Swaps in a minibinder against a Streptomyces immunity protein 35 domain-containing protein

Target, immunity protein 35 domain-containing protein: MSRSADLLRRLRDDPALVELLSYPFEFDIRRADYVDAPRLMSGISLEVVAGDFTGGKFYLCGEGPDRPMLYASSEGEAGLIASDLSGALGLVVGLPYWRDCLKYSEDGDVASMQAAAAFLQRDMLASDSEIVTAQSRVAGALGLTIESVPTLVDRLHAAVRSADPGDVFLDETGEYESLFGPFPPSRNPDWQ

Starting binder: MKLDELVRKYYGKLAGDFAYKNRDLLENGDIDEFFRRLDEWAVTGERKSAAFRIKSLVEYFFP

The predicted pose of the binder on its target:
């Protein structure tokens, strides 16, 4: 049994863990329904394994022991986010605002992503004091080592930037755009 | 693009519907009342997730 298949089986066997991954981490294995005609430009196979509240979907790409994770938003953006399922789980648990960091990336500037992550971390801790407990429970249950915020941001940036033409995601509506969003450093002084 | 439209574009229908319903507060700069309503509305996990994103985006534009 592959590592990804074993992890997915463990999740299916633990409803409390599935609930924690659904909220606050927005990796819900019960939302694994396909969008219409999803594919990669390379023709490599896709397996949808989870979704988030916005209708975005998480896909394992290809075959073999180390299948990369791709995220495709409901709004026509997609990209590689991790080298395998374990990495993706470490990402969503350790950096719950990972999608937001990408929006505030100034089209892929890692320094902008680091600045956004620092602000969003502070903001999330202020708004959800239970998040750290949830992180610890999920990490413990899945045997994950949660890396530091700066490390997770660097890794996410590298994963999204690593895409080549064969990694372009498409469906019946056409080719999806990059996960890197356009927002420059915030004008809000609290982000500085 | 108006801020409620950005919320819908990036964070989906649930978040977008809230931002749209309360868009007059955003347009008038009554951010304190907007956040008060947001906190009151955010009673489920899905709504709490949406509220975090809405708050982040509003704070980005209203220093």
């Amino acid at each position: 049994m592959s590592r990804s298949a074993d992890l997915l089986r463990r999740l299916r066997d633990d409803p409390a863990l599935v609930e924690l991954l659904s909220y606050p981490f927005e990796f819900d294995i019960r939302r694994a329904d396909y969008v219409d005609a999803p594919r990669l430009m390379s023709g490599i196979s896709l397996e949808v394994v989870a979704g988030d509240f916005t209708g975005g979907k998480f896909y394992l790409c290809g075959e073999g022991p180390d299948r990369p994770m791709l995220y495709a938003s409901s709004e026509g953006e997609a990209g590689l986010i991790a080298s395998d399922l374990s990495g993706a789980l470490g990402l969503v648990v350790g950096l719950p605002y990972w999608r937001d960091c990408l929006k505030y990336s100034e089209d892929g500037d890692v320094a902008s992503m680091q600045a956004a992550a620092a602000f969003l971390q502070r903001d999330m801790l202020a708004s959800d004091s239970e998040i750290v407990t949830a992180q610890s429970r999920v990490a413990g249950a899945l045997g994950l080592t949660i890396e530091s915020v700066p490390t997770l941001v660097d890794r996410l940036h590298a994963a999204v930037r690593s895409a080549d033409p064969g990694d372009v995601f498409l469906d019946e509506t056409g080719e999806y755009e990059s996960l890197f969003g356009p927002f420059p450093p915030s004008r809000n002084p609290d982000w500085q | 693009m108006k801020l409620d439209e950005l919320v819908r574009k990036y964070y989906g229908k649930l978040a977008g519907d809230f931002a749209y319903k309360n868009r007059d507060l955003l347009e008038n700069g009554d951010i304190d009342e907007f956040f008060r309503r947001l906190d009151e509305w955010a009673v489920t996990g899905e709504r709490k997730s949406a509220a975090f994103r809405i708050k982040s985006l509003v704070e980005y534009f209203f220093p």

Every structure and binding outcome described here is a computational prediction, not a measurement.

Trial 1. What do Tyr11Arg, Phe52Tyr and Phe62Tyr do to the starting binder? Result: The predicted effect is strongly negative, and no reliable pose emerges. Binder Tyr11, in helix 1, had hydrogen-bonded to target Asp100, while Phe52, in helix 4, lay against target Tyr97, Leu120, Asp123 and Met124. A hydroxyl may suit that largely greasy pocket poorly, but the swaps cannot be judged separately.

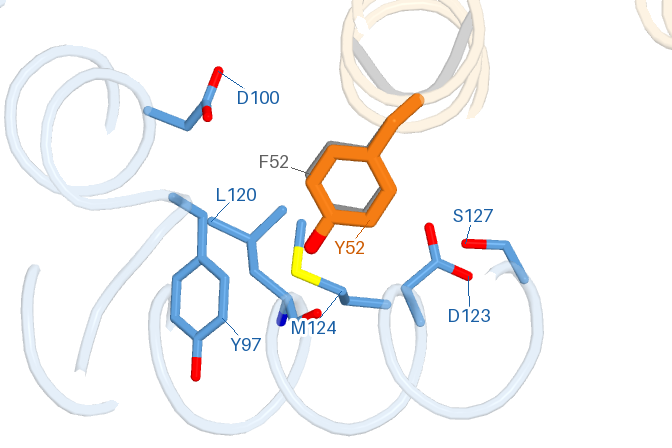
Phe52Tyr overlaid on the earlier pose near target Tyr97, Leu120 and Met124, with the old side chain gray, the new orange and target residues blue. These views use one predicted model apiece and draw its polar contacts as dashes; a bond that most other predictions lack is treated as absent in the text.

Trial 2. How does the starting binder fare with Arg8Lys and Leu57Met? Result: The pair is predicted to be advantageous and gives the current lead. Binder position 8 loses a faint contact with target Glu75. In helix 4, Leu57 rested on target Tyr104, whereas Met57 only grazes Tyr104 and Phe183. New packing of binder Arg53 on target Asp100, and of binder Glu59 on target Phe119, may contribute.

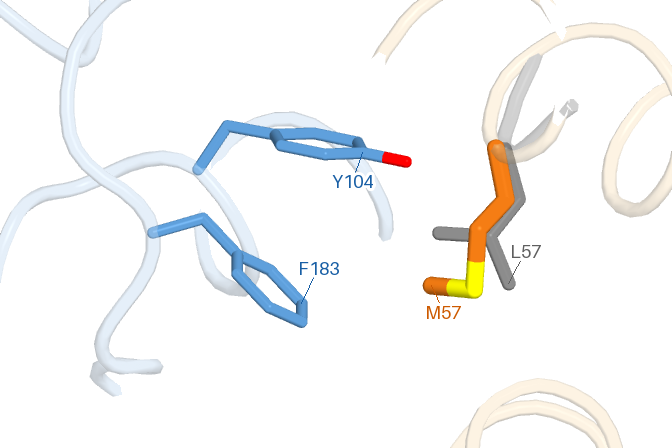
Leu57Met beside target Tyr104 and Phe183.

Trial 3. What follows from Tyr60Glu and Pro63Tyr at the binder's C-terminal end? Result: They are predicted to be very damaging, leaving the pose uncertain. Tyr60 had nestled among target Tyr104, Phe183, Ser186 and Trp191 and hydrogen-bonded to the backbone of Pro184. A charged glutamate probably cannot replace a ring in such aromatic surroundings. Pro63 had only brushed target Asn188.

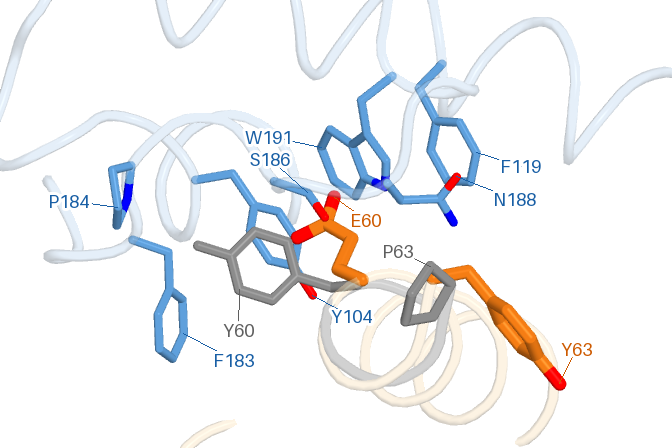
Tyr60Glu and Pro63Tyr overlaid on the earlier pose near target Tyr104, Phe183, Asn188 and Trp191.

Trial 4. What happens with Glu46Met, Lys48Leu and Tyr60Phe, all in helix 4? Result: A large negative effect is predicted, with no dependable pose. Binder Glu46 and Lys48 had leaned on target Phe53 and Tyr23, respectively. Phe60 keeps a ring but lacks the hydroxyl to bond with the target's Pro184 backbone, one possible cause among several.

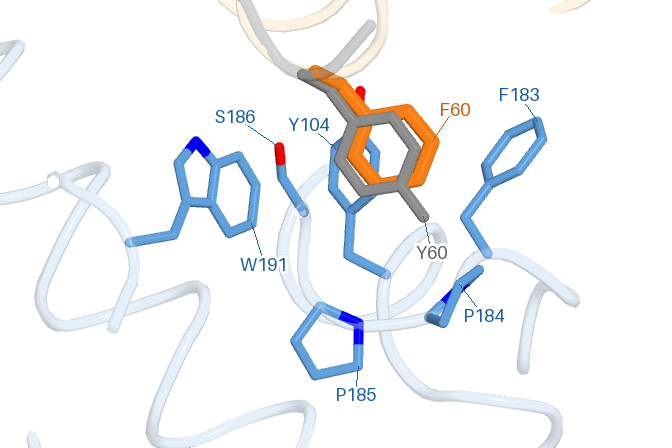
Tyr60Phe with target Tyr104, Phe183, Pro184 and Trp191.

Trial 5. How do Arg53Lys, Met57Ile and Tyr60Val compare with the current lead? Result: The set is predicted to be severely damaging, and the binder's placement becomes unclear. Binder Arg53 had formed salt bridges with target Glu26 and Asp100 and a hydrogen bond to the Pro96 backbone. Lysine keeps the charge but may not span those partners, and valine is probably too small for the pocket of Tyr60.

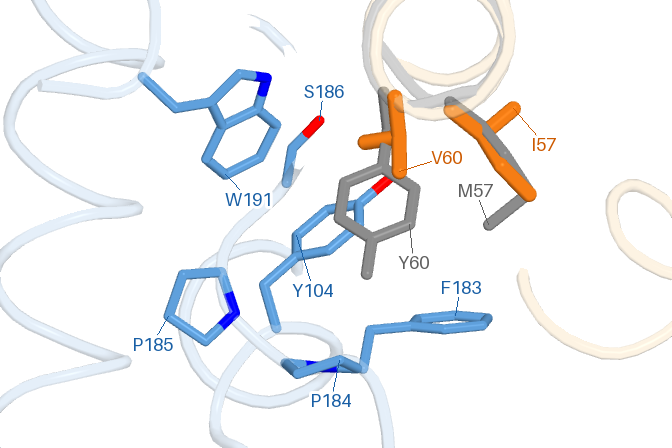
Tyr60Val and Met57Ile overlaid on the earlier pose near target Tyr104, Phe183 and Trp191.

Trial 6. What comes of Tyr10Phe and Tyr60His? Result: The predicted effect is negative. In helix 1, binder Phe10 preserves packing on target Lys103 and Phe183. His60 retains the hydrogen bonds to target Pro184 and Ser186 but no longer packs against Phe183, suggesting that the smaller, more polar ring fills the pocket less well.

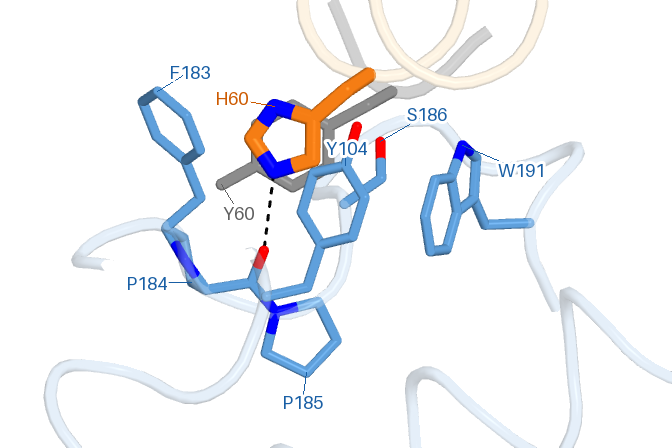
Tyr60His among target Tyr104, Phe183, Pro184, Ser186 and Trp191.

Trial 7. What if Tyr10Phe comes with Glu46Gln and Phe52Leu? Result: This combination is predicted to be highly damaging and yields no trustworthy pose. Phe10 allowed docking in trial 6, so suspicion falls on the others. Leucine may underfill the pocket at target Tyr97, Leu120 and Met124, though a role for binder Gln46 is not excluded.

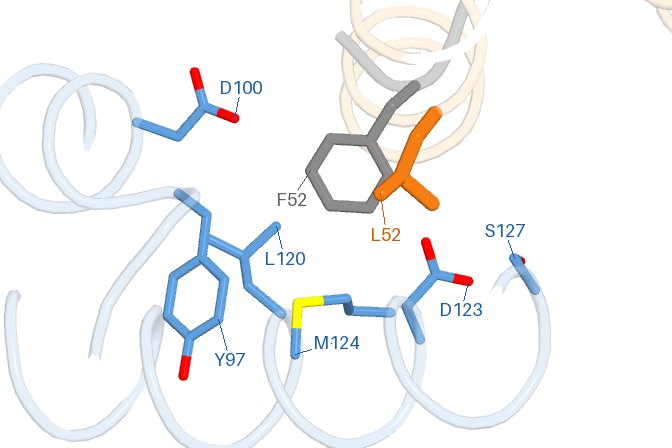
Phe52Leu with target Tyr97, Leu120, Asp123 and Met124.

Trial 8. How does the binder respond to Gly45Tyr in helix 4 and Phe62Ile in its tail? Result: The predicted effect is positive, and both swaps enter the current lead. Gly45 scarcely reached target Tyr23 and Phe53, while Tyr45 lies against both, plausibly covering exposed aromatic surface. Ile62, like Phe62, just skims target Asn188. Binder Phe61 also regains packing on target Phe183, lost in trial 2.

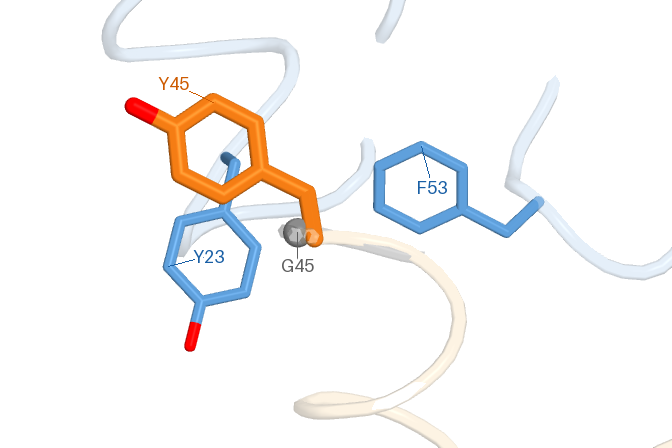
Gly45Tyr beside target Tyr23 and Phe53.

Trial 9. What is the effect of Glu46Asp, Arg53Ala and Pro63Ala? Result: Heavy damage is predicted, with no convincing pose. Alanine cannot make the salt bridges from binder Arg53 to target Glu26 and Asp100, a likely cost. The other swaps shrink side chains that touched target Phe53 and Asn188.

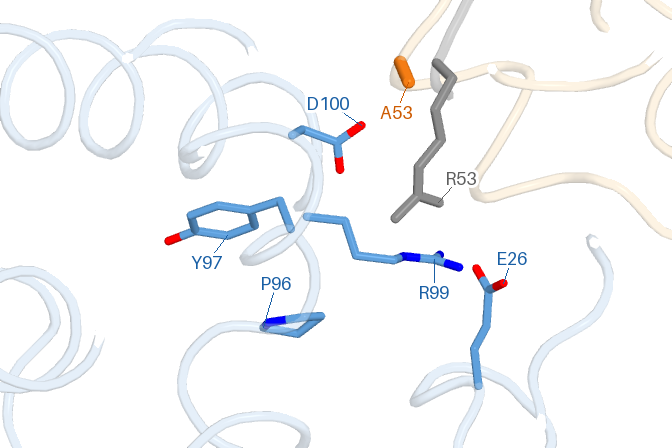
Arg53Ala overlaid on the earlier pose near target Glu26, Arg99 and Asp100.

Trial 10. Where do Lys9Arg and Tyr45Trp leave the binder? Result: The swaps are predicted to be damaging. Binder Arg9 sits at the fringe, by target Glu75 and Glu77, and Trp45 still covers target Tyr23 and Phe53. Binder Glu46 gains a salt bridge to target Arg31, while Pro63 loses its packing on target Asn188. These contacts do not clearly explain the decline.

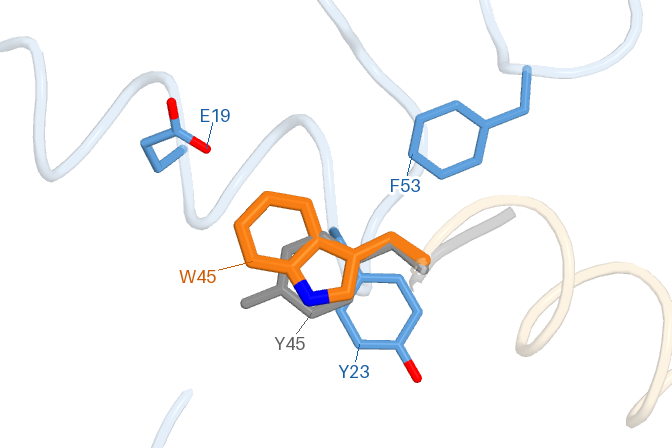
Tyr45Trp near target Glu19, Tyr23 and Phe53.

Trial 11. What do Lys48Phe, Arg53Lys and Met57Val bring? Result: The predicted effect is sharply negative, and the pose is unresolved. Binder Lys48 and Met57 had packed on target Tyr23 and Phe183, respectively. As in trial 5, lysine at 53 accompanies a beta-branched residue at 57, so weaker salt bridges and a less stable helix are both plausible.

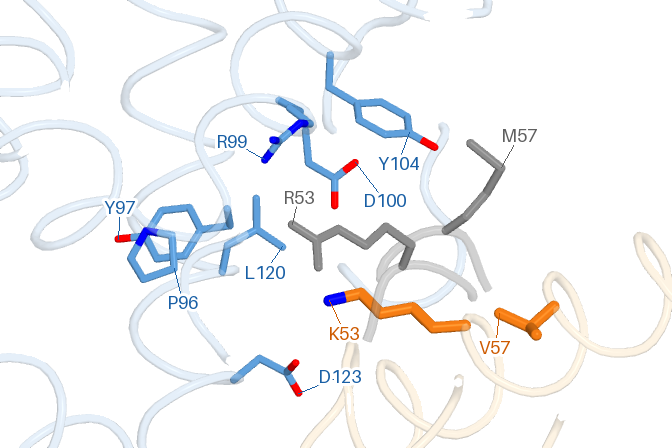
Arg53Lys and Met57Val with target Tyr97, Asp100 and Tyr104.

Trial 12. What results from Asp4Tyr, Gly29Glu and Ser49Ala? Result: Together they are predicted to be highly advantageous, and all join the current lead. Binder positions 4 and 29 make no lasting target contact. Ala49 stays on target Phe53 but gives up serine's hydrogen bond to Glu26. Binder Arg53 loses its salt bridge to target Asp100, and Ser56 its hydrogen bond to target Asp123, while binder Tyr11 and Ser56 gain hydrogen bonds to target Tyr104. The binder may seat better, helped by helix-favoring alanine, but no single swap can be credited.

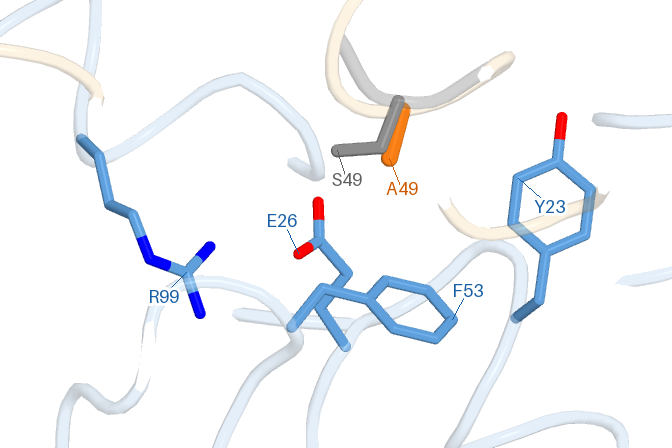
Ser49Ala near target Tyr23, Glu26 and Phe53.

Trial 13. How do Tyr45Trp and Ser56Val perform in helix 4? Result: The prediction is of a large negative effect. Trp45 keeps target Tyr23 but loses Phe53. Val56 reaches target Leu120 and Trp191 yet cannot make serine's hydrogen bond to Tyr104. Binder Met57 also loses its backbone bond to that tyrosine, hinting that added bulk displaces the helix.

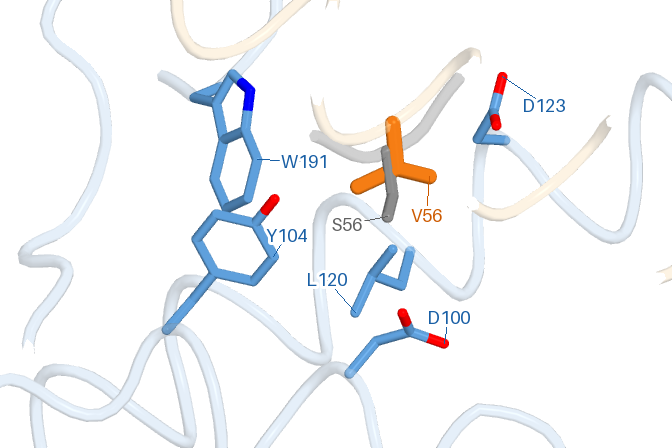
Ser56Val among target Tyr104, Leu120 and Trp191.

Trial 14. What about Gly12Ser, in a binder loop, with Phe61Leu? Result: They are predicted to be seriously damaging, and no pose is assured. Gly12 hardly met target Glu75, but its flexibility may matter to the loop. Leucine at 61 removes a ring that packed on target Phe183. Either could be responsible.

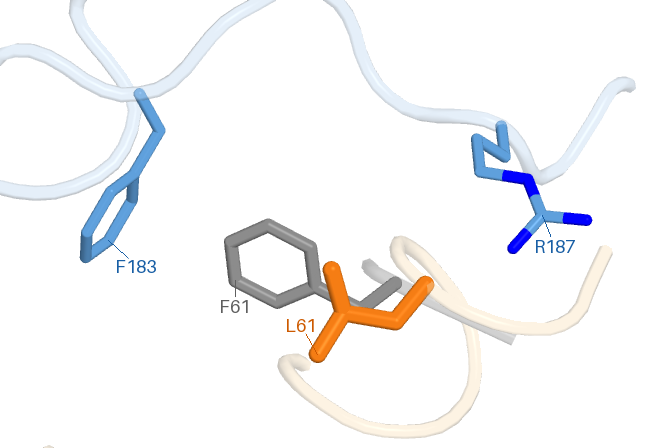
Phe61Leu overlaid on the earlier pose near target Phe183 and Arg187.

Trial 15. What do Tyr45Ser and Ser56Thr change? Result: A negative effect is predicted. Ser45 still meets target Tyr23 and Phe53, though with less surface to offer. Thr56 packs much as valine did and, despite its hydroxyl, loses the hydrogen bond to target Tyr104. This suggests that a branched side chain fits poorly here.

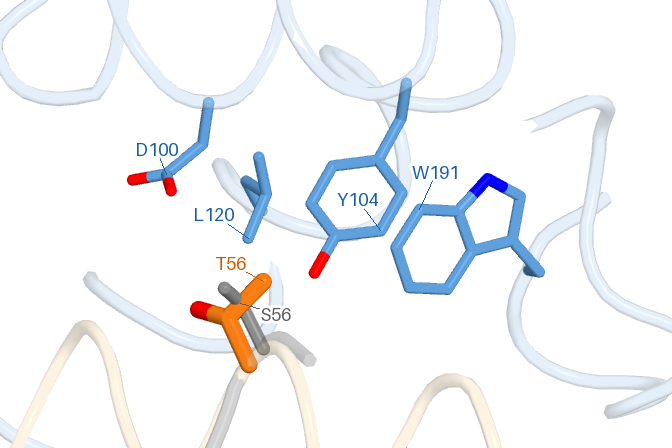
Ser56Thr among target Tyr104, Leu120 and Trp191.

Trial 16. How do Tyr45Ile and Glu59Lys turn out? Result: The pair is predicted to be very damaging. Binder Lys59 replaces a like-charge approach to target Asp123 with a salt bridge, and Ile45 stays on target Tyr23 and Phe53. However, binder Phe52 loses its packing on target Tyr97 and Leu120, and binder Tyr11 its bond to target Tyr104. Those losses may outweigh the new charge pair.

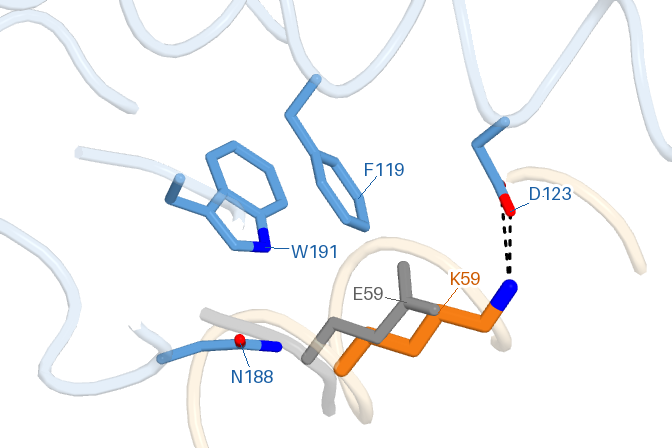
Glu59Lys near target Phe119, Asp123 and Asn188.

Trial 17. What happens with Arg53Asn and Phe61Tyr? Result: The predicted effect is strongly negative, and the binder adopts a different pose. Neither new residue holds a steady target contact, so the salt bridge to target Glu26 and this ring's packing on target Phe183 disappear. Short, neutral asparagine probably cannot anchor the helix, though Tyr61 may share the blame.

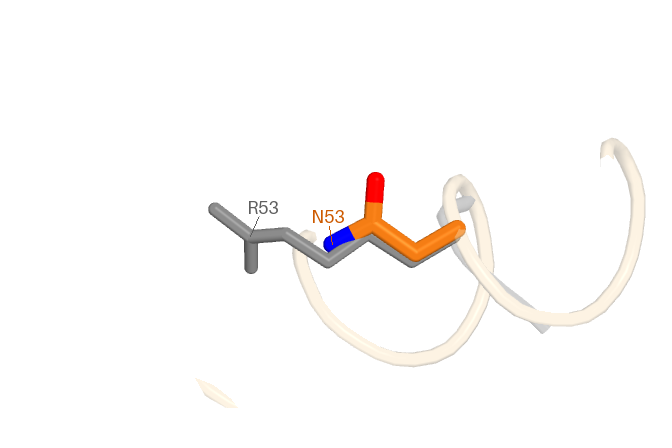
Arg53Asn, with the old binder overlaid on the new pose and no target residue near enough to draw.

The best design overall comes from trial 12 and carries Asp4Tyr, Arg8Lys, Gly29Glu, Gly45Tyr, Ser49Ala, Leu57Met and Phe62Ile. Its interface is confidently modelled, and it is predicted to bind far better than the starting binder.

Final binder: MKLYELVKKYYGKLAGDFAYKNRDLLENEDIDEFFRRLDEWAVTYERKAAAFRIKSMVEYFIP

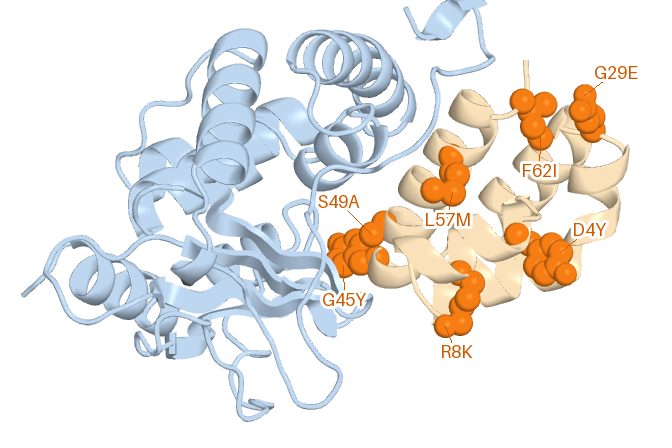
The final complex, with the target pale blue, the binder pale orange and side chains that differ from the start as orange spheres.

Because swaps came in groups, preferences at single positions are inferences. The predictions favor a binder whose helix 4 presents aromatic side chains: Tyr45 on target Tyr23 and Phe53, Phe52 against target Tyr97, Leu120 and Met124, Tyr60 among target Tyr104, Phe183 and Trp191 with a hydrogen bond to the Pro184 backbone, and Phe61 on target Phe183. Between them, they favor small Ala49, long, positive Arg53 for target Glu26, and unbranched Ser56 and Met57 beside target Tyr104. From helix 1, Tyr10 packs on target Lys103 and Phe183, and Tyr11 hydrogen-bonds to target Asp100 and Tyr104.

The predictions argue against replacing binder Phe52, Arg53, Tyr60 or Phe61, even with similar residues, and against beta-branching at 56 or 57. They also discourage seeking an extra salt bridge at the expense of aromatic packing.